Q: The target is a TonB family C-terminal domain-containing protein from Hymenobacter, and the binder is a nanobody, numbered sequentially along its chain.

Target: MPQLPGGGGEKAILQAIQQRLVYPPRALQAQVEGRVYVNFIVTATGRVDKIEVVKSLVADCDSAVVQAVKRLPRFTPGREEGKAVWVQYTLPVTFRIED

Starting nanobody: QVQLVESGGGLVQAGGSLRLSCAVSGRTDNILNMGWFRQAPGKEREFVATIFVLRGSTLYADSVKGRFTISRDTAKNMVFLQMNSLKIEDTALYYCAVVAEPDDDDDDDDGVYRYWGQGTQVTVSS

Folding the sequences together gives this model.
């Protein structure tokens, strides 16, 4: 399985996306909350590719998620025991107002 | 909640074609995507193709692009994989997969529901 620097699974990937997520000012002002479902591929070289929003919230939030995914550091591909392969992720990215 | 039944696997000569089918039953209103994965002996399960329910767009692994086509019959809740120009390296157990959105009253925000079929064997001979 692909890994970000520091390791972990899908939970670590989702946390890395959340850490890079910028709440759009207009969505924050309008108190928009909810989830954007994003799909992407991690290639055999550890690059993120094929980023697509598969369930939208609002356009500004969708764009923020795509940018957060683009800013992920390069993944370490899986161990050499298995040939590195393309891995598909579908993840819920949450916009919640609570700080 | 979602059940998946694959069919259409078999033995085929290199250069030949097969069509895989997956019948999807149970709850279908929360499905985000449907797809196909494959696993050859001694290898990890790898992505083959997906179709996104809301947009209808498709995505393929580079190794199958141009040879394989994913499609669905929305009325019958079926997803298909047309495999043309088959190669020996396409030999694998092929799994149908569905990704679904969790229920609204579930406070667990960090996942999706993922369902797998039992797989159908495709064997490509020289």
């Amino acid at each position: 399985m692909p890994q970000l620097p520091g390791g972990g699974g899908e939970k670590a990937i989702l946390q890395a996306i959340q850490q890079r997520l910028v709440y759009p000012p207009r969505a924050l002002q309008a108190q928009v909350e909810g989830r954007v479902y994003v799909n992407f591929i991690v290639t055999a070289t550890g690059r993120v590719d094929k980023i697509e929003v598969v369930k939208s919230l609002v356009a500004d939030c969708d764009s923020a998620v795509v940018q957060a995914v683009k800013r992920l550091p390069r993944f370490t591909p899986g161990r050499e025991e298995g040939k590195a392969v393309w891995v598909q992720y579908t993840l819920p990215v949450t916009f919640r107002i609570e700080d | 909640q979602v059940q998946l039944v694959e069919s259409g696997g078999g033995l085929v000569q290199a250069g030949g074609s097969l069509r895989l089918s997956c019948a999807v039953s149970g709850r279908t209103d929360n499905i985000l995507n449907m797809g196909w994965f494959r696993q050859a002996p001694g290898k990890e399960r790898e992505f083959v193709a997906t179709i996104f329910v809301l947009r209808g767009s498709t995505l393929y692994a580079d190794s199958v692009k141009g040879r394989f086509t994913i499609s669905r019959d929305t009325a019958k809740n079926m997803v298909f994989l047309q495999m043309n120009s088959l190669k020996i390296e396409d030999t694998a157990l092929y799994y149908c997969a569905v990704v679904a959105e969790p229920d609204d009253d579930d406070d667990d925000d960090d996942g999706v529901y993922r369902y797998w079929g039992q797989g159908t064997q495709v064997t490509v001979s020289s």

How does it sit?

A: All structures and binding effects here are computed and would need experiments to confirm them. The nanobody lies across the target's strands. In CDR1, L32 rests against target Y37 and K55. In CDR2, F52 covers target N39, E52 and V54, while L59 meets target I41 and K50. CDR3 reaches target Y37, K55 and P92, and framework F47 touches target I41 and Q88.

Q: Is L32->V/F52->R predicted to be an improvement or a regression?

A: A regression, so the start remains the parent, the best design so far. The nanobody shifts pose: V32 loses target Y37 and K55, and R52 leaves the strands for target Q31 and a salt bridge with E33. The new charge pair apparently cannot replace the lost packing.

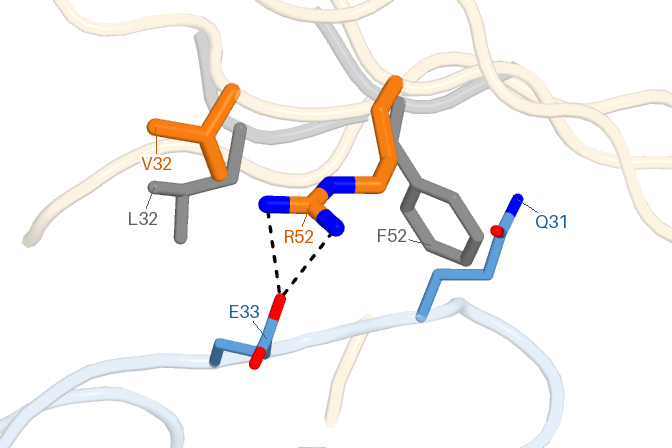
F52->R/L32->V near target Q31 and E33, with the old binder laid onto the new pose; old side chains are gray, new ones orange and target residues blue. The close-ups each come from a single predicted structure, whose polar contacts are dashed; the description keeps to bonds found in a majority of the models.

Q: Should F52->Y/D106->E help or harm binding?

A: It is predicted to harm it. Y52 keeps the phenylalanine's contacts and adds a hydrogen bond to target N39, while E106 in CDR3 loses a faint touch on target R35. These contacts don't explain the drop.

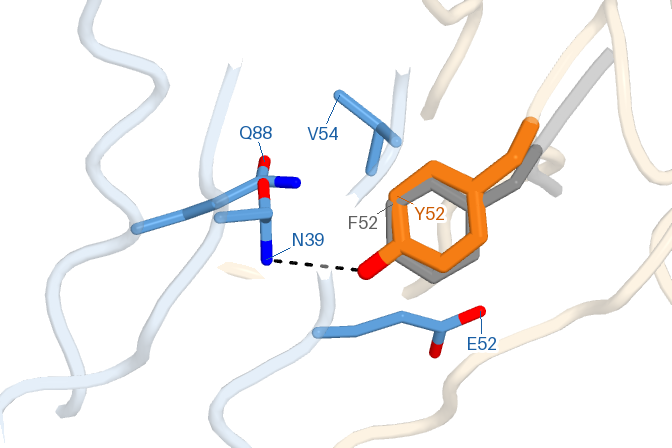
F52->Y with target N39, E52, V54 and Q88.

Q: Does D109->Y raise, lower or preserve predicted binding?

A: It raises it, and this design becomes the parent. D109 only grazes target R35, whereas Y109 makes a backbone hydrogen bond to it. Replacing one of CDR3's many aspartates may help the loop settle against that strand.

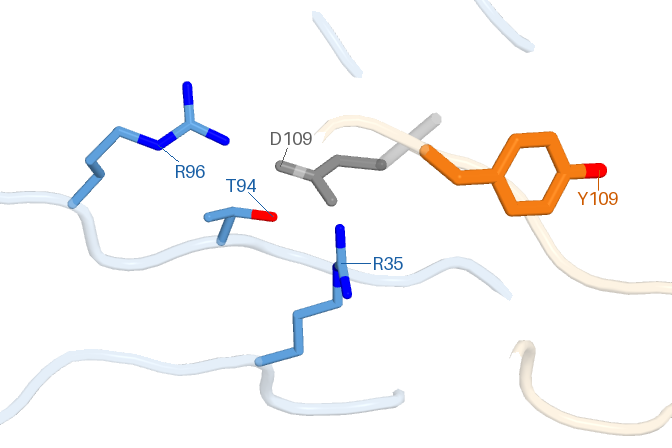
D109->Y with target R35, T94 and R96.

Q: Would you expect L32->I/L59->R to loosen the hold?

A: Yes, the predicted hold is far looser. No reliable pose emerges, so what replaces the leucines' contacts with target Y37, K55, I41 and K50 is unknown.

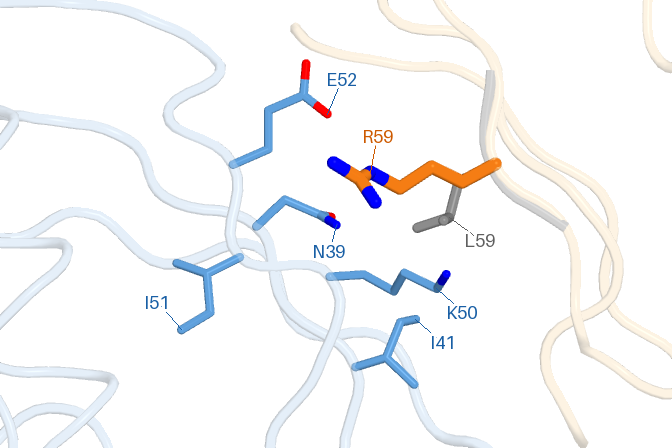
L59->R laid onto the earlier pose, with target N39, I41, K50, I51 and E52.

Q: Does S57->T/D107->E improve modelled recognition?

A: No, it worsens. T57 in CDR2 keeps the hydrogen bond to target E52, but E107 loses light contact with target R35 and R96. Binder E44, F47 and R55 also lose packing against target R79, W86 and E52, respectively. Neither substitution can be singled out.

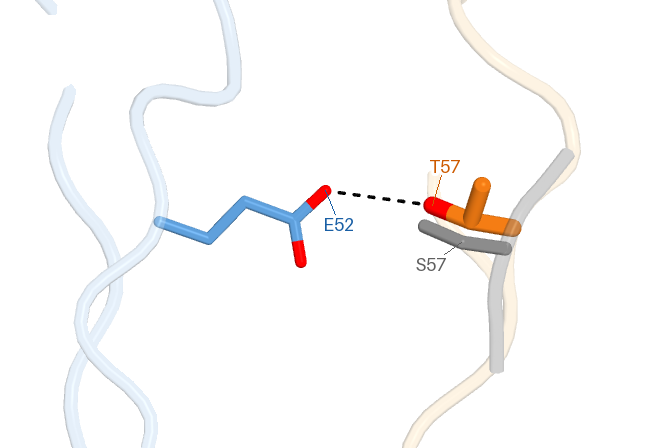
S57->T with target E52.

Q: What is your best estimate for N33->S/E101->A?

A: Binding strengthens, by this estimate, giving a new parent. S33 gives up a hydrogen bond to target T90, and A101 drops the salt bridge to target K55 while staying against Y37. Binder L54 and L59 gain target V54 and W86, as some framework contacts fall away. Smaller side chains may let the nanobody seat differently.

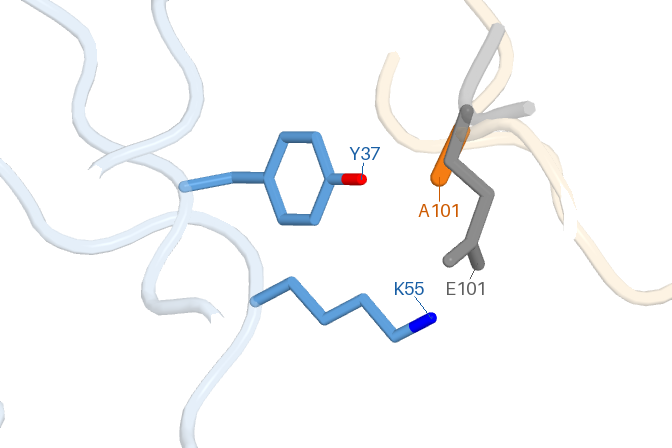
E101->A with target Y37 and K55.

Q: Is D106->Y/Y109->W an improvement or a regression in the predictions?

A: Neither; it performs on par, and the parent stays. Position 106 still only skims target R35, and W109 trades the backbone hydrogen bond for a similarly light touch. The larger rings seem to find nothing more to grip.

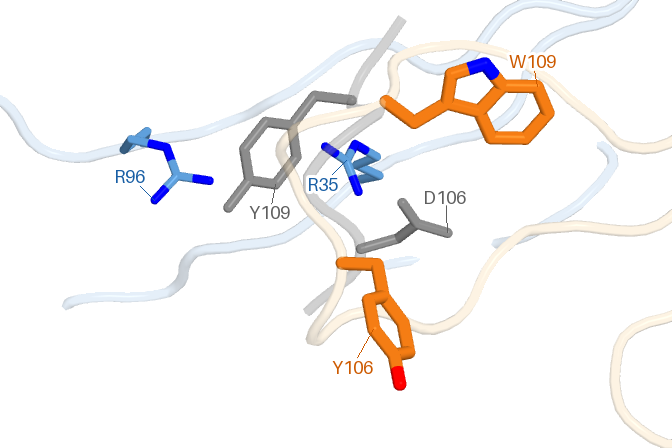
Y109->W/D106->Y with target R35 and R96.

Q: Is A101->S expected to help or harm?

A: Neither, really, so alanine stays. S101 remains against target Y37 and adds a hydrogen bond to K55, which may only repay the cost of shedding water.

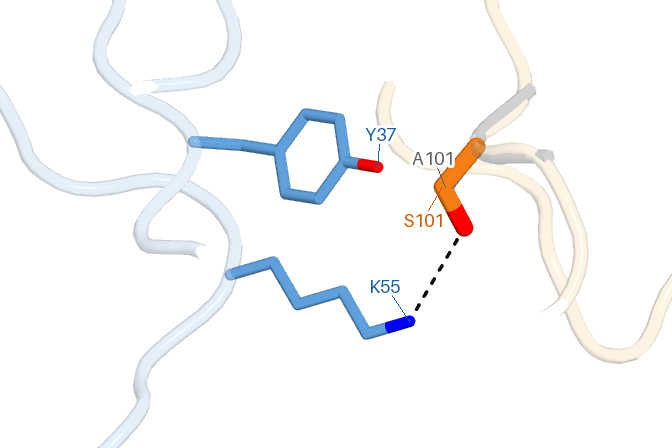
A101->S with target Y37 and K55.

Q: What does L59->V/Y109->F/G111->N/R114->G do to predicted binding?

A: It lowers it sharply, leaving no dependable pose. In the parent, L59 lies against target W86 and Q88, Y109 bonds to R35, and G111 and R114 make glancing contacts. Shortening 59 or reshaping CDR3 could be responsible.

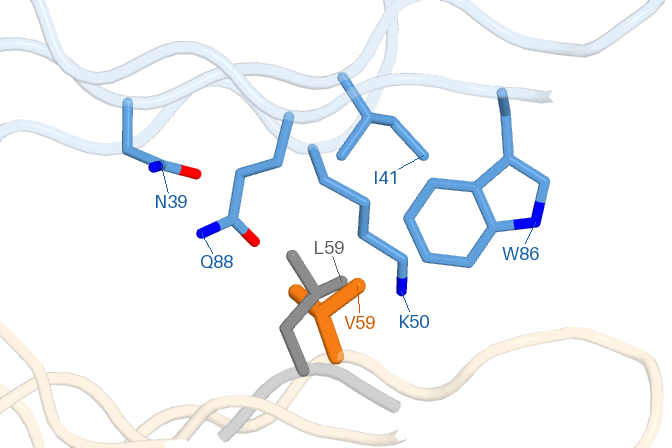
L59->V with target N39, I41, K50, W86 and Q88.

Q: Would L32->S/L59->N be expected to loosen the hold?

A: Yes, greatly, and the nanobody cannot be placed with confidence. Small polar side chains probably cannot cover target Y37 and W86 as the leucines do.

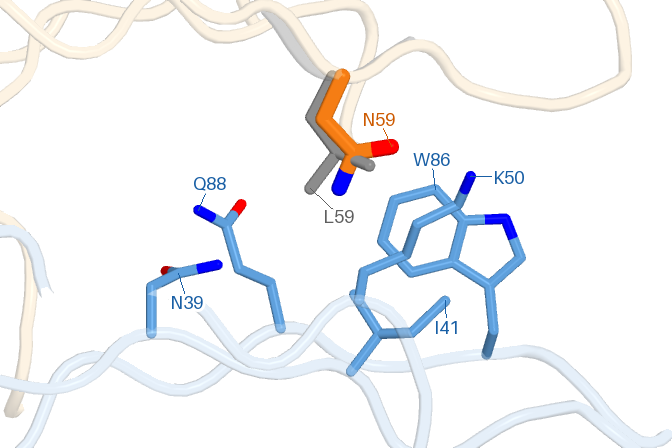
L59->N laid onto the earlier pose, with target N39, I41, K50, W86 and Q88.

Q: Does F52->D/L54->V/L59->Y/R114->Y improve predicted recognition?

A: No, it becomes far worse, with no trustworthy pose. Binder F52 and L54 both cover target V54 in the parent. Removing the ring and putting a negative charge near target E52 is one plausible cause among several.

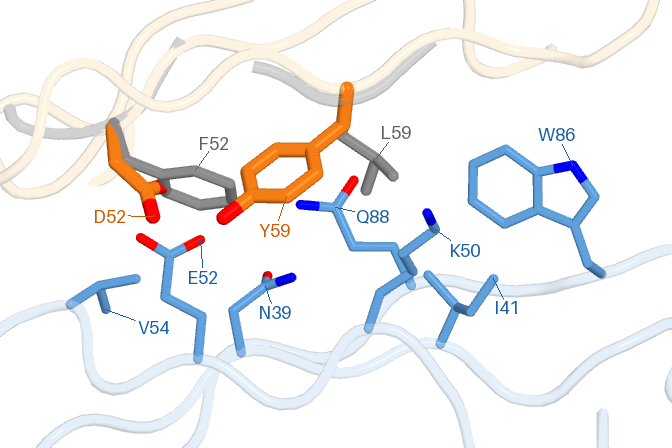
L59->Y/F52->D laid onto the earlier pose, with target N39, I41, K50, E52, V54, W86 and Q88.

Q: By your estimate, does T50->P/F52->W strengthen, weaken or preserve binding?

A: It weakens it greatly, by this estimate, and the pose is uncertain. Binder T50 only brushes target Q88, but proline could distort the strand leading into CDR2. Tryptophan may also crowd target N39 and V54.

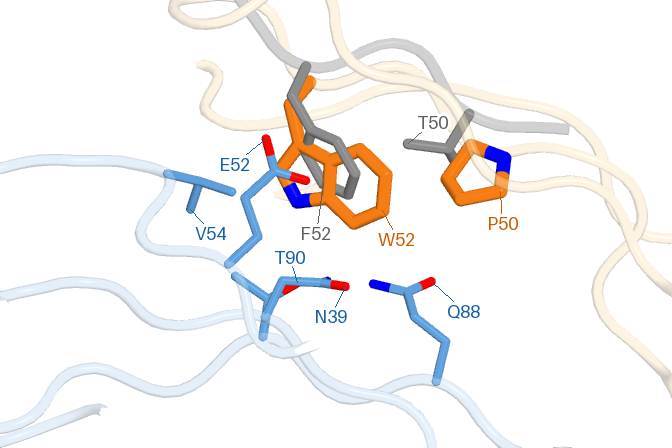
F52->W/T50->P with target N39, E52, V54, Q88 and T90.

Q: Is F52->Y/D104->L/D110->E/V112->N a predicted improvement or regression?

A: A large regression. Y52 hydrogen-bonds to target N39 and Q88, L104 gains R35 and P92, and N112 bonds to the backbone of T90. However, E110 leaves target L14, and binder positions 102 and 112 both lose target Y37. Uncovering that ring may outweigh the gains.

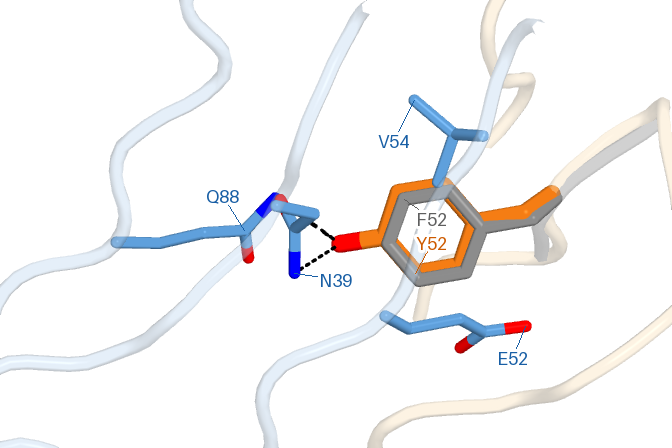
F52->Y with target N39, E52, V54 and Q88.

Q: Should L32->I/L59->R/D107->E/D110->S help or harm?

A: It is predicted to help, and becomes the parent. I32 keeps target Y37 and K55 and adds V54. R59 leaves target W86 and Q88 to lie along I41, hydrogen-bonding to N39 and the backbone of K50, a reach that suits arginine. Binder D62 now bonds to target W86. E107 makes no lasting contact, and S110 merely grazes target L14 and P92.

The same pair at 32 and 59 fared badly earlier, so its effect seems to depend on the accompanying substitutions at 33, 101, 107 or 110.

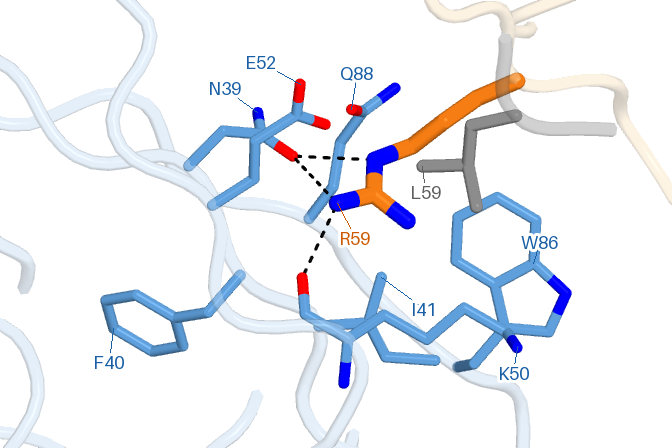
L59->R with target N39, F40, I41, K50, E52, W86 and Q88.

Q: Does R114->K raise, lower or preserve computed binding?

A: It lowers it sharply. R114 in CDR3 lightly touches target T90, and K114 lightly touches target E10 instead. Such slight contacts don't explain the loss; arginine might support the loop's shape.

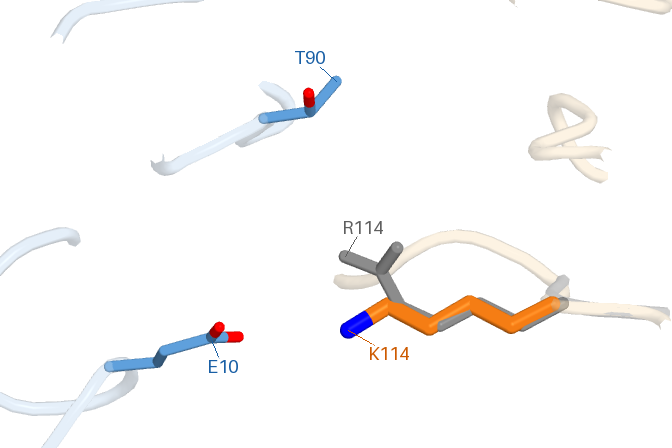
R114->K with target E10 and T90.

Q: Would you expect S57->T alone to loosen the hold?

A: No, the predicted hold is about the same, and serine stays. Threonine keeps the hydrogen bond to target E52, and its extra packing there brings no evident benefit.

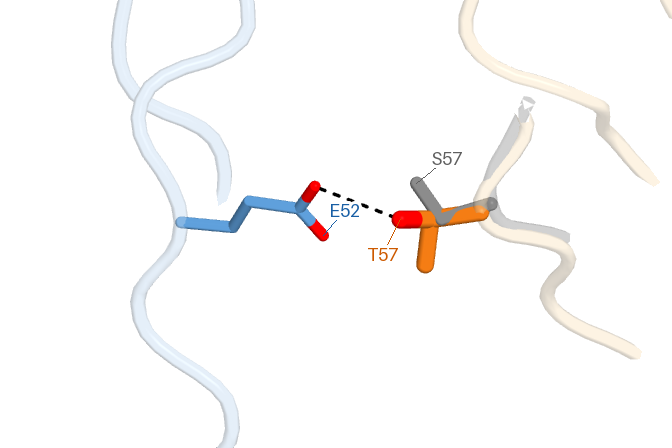
S57->T with target E52.

Q: Does F52->I/S57->Y/R59->S/R114->Q improve modelled recognition?

A: No, it worsens greatly, and no convincing pose forms. The design replaces CDR2 side chains that engage target N39, I41, E52 and V54, along with the sensitive binder R114, so the causes cannot be separated.

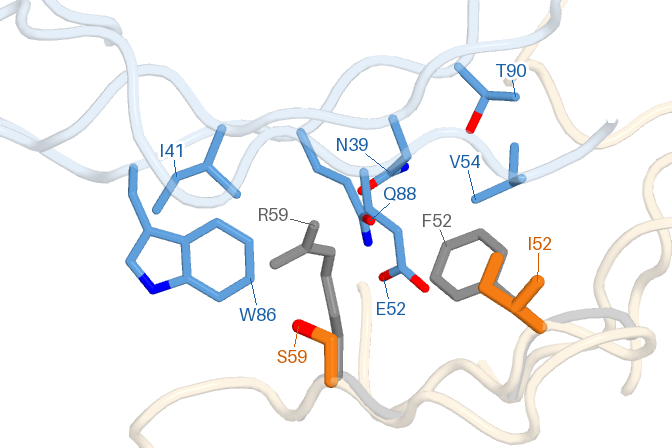
R59->S/F52->I laid onto the earlier pose, with target N39, I41, E52, V54, W86, Q88 and T90.

Q: What is your estimate for F52->S/S57->G/S110->R/G111->S?

A: Binding weakens greatly, by this estimate, and the pose changes. S52 hydrogen-bonds to target E33, G57 skims Q31, R110 makes a backbone bond to R26, and S111 has no stable partner. Losing the ring at 52 and the hydroxyl at 57 plausibly releases CDR2 from the strands.

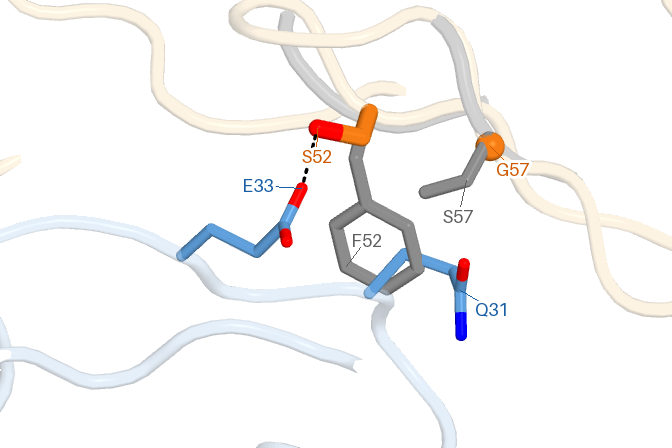
F52->S/S57->G near target Q31 and E33, with the old binder laid onto the new pose.

Q: Which design comes out best?

A: The one carrying L32->I/N33->S/L59->R/E101->A/D107->E/D109->Y/D110->S. It is predicted to bind far better than the start, with a confidently modelled interface.

Final nanobody: QVQLVESGGGLVQAGGSLRLSCAVSGRTDNIISMGWFRQAPGKEREFVATIFVLRGSTRYADSVKGRFTISRDTAKNMVFLQMNSLKIEDTALYYCAVVAAPDDDDEDYSGVYRYWGQGTQVTVSS

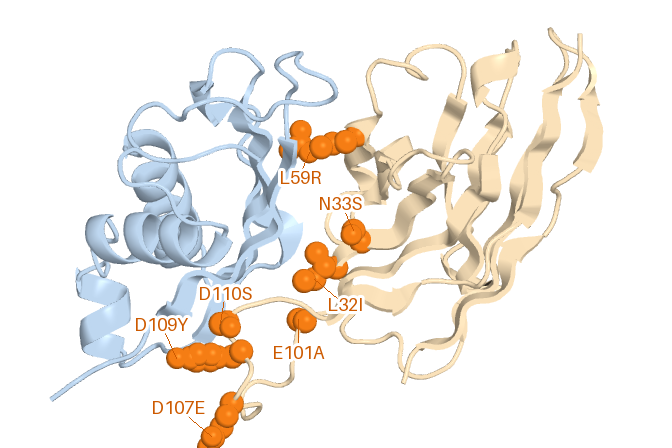
The final complex, with the target pale blue, the binder pale orange and side chains that differ from the start as orange spheres.

Q: What does this target want from a binder?

A: The predictions favor nonpolar cover for target Y37, V54 and K55, supplied by binder I32, F52, L54, A101, P102 and V112. Position 101 does well with alanine or serine and needs no salt bridge. They favor phenylalanine at 52: every design replacing it fares worse, though always with other substitutions present.

Around that core, they favor a small hydroxyl side chain at 57 for target E52, tyrosine over aspartate at 109 beside target R35, and, in the right background, arginine at 59 reaching target N39 and the K50 backbone. Framework F47 and D62 engage target W86.

They argue against replacing binder R114, even with lysine, against shrinking 32 or 59, and against trading the packing on target Y37 for extra hydrogen bonds.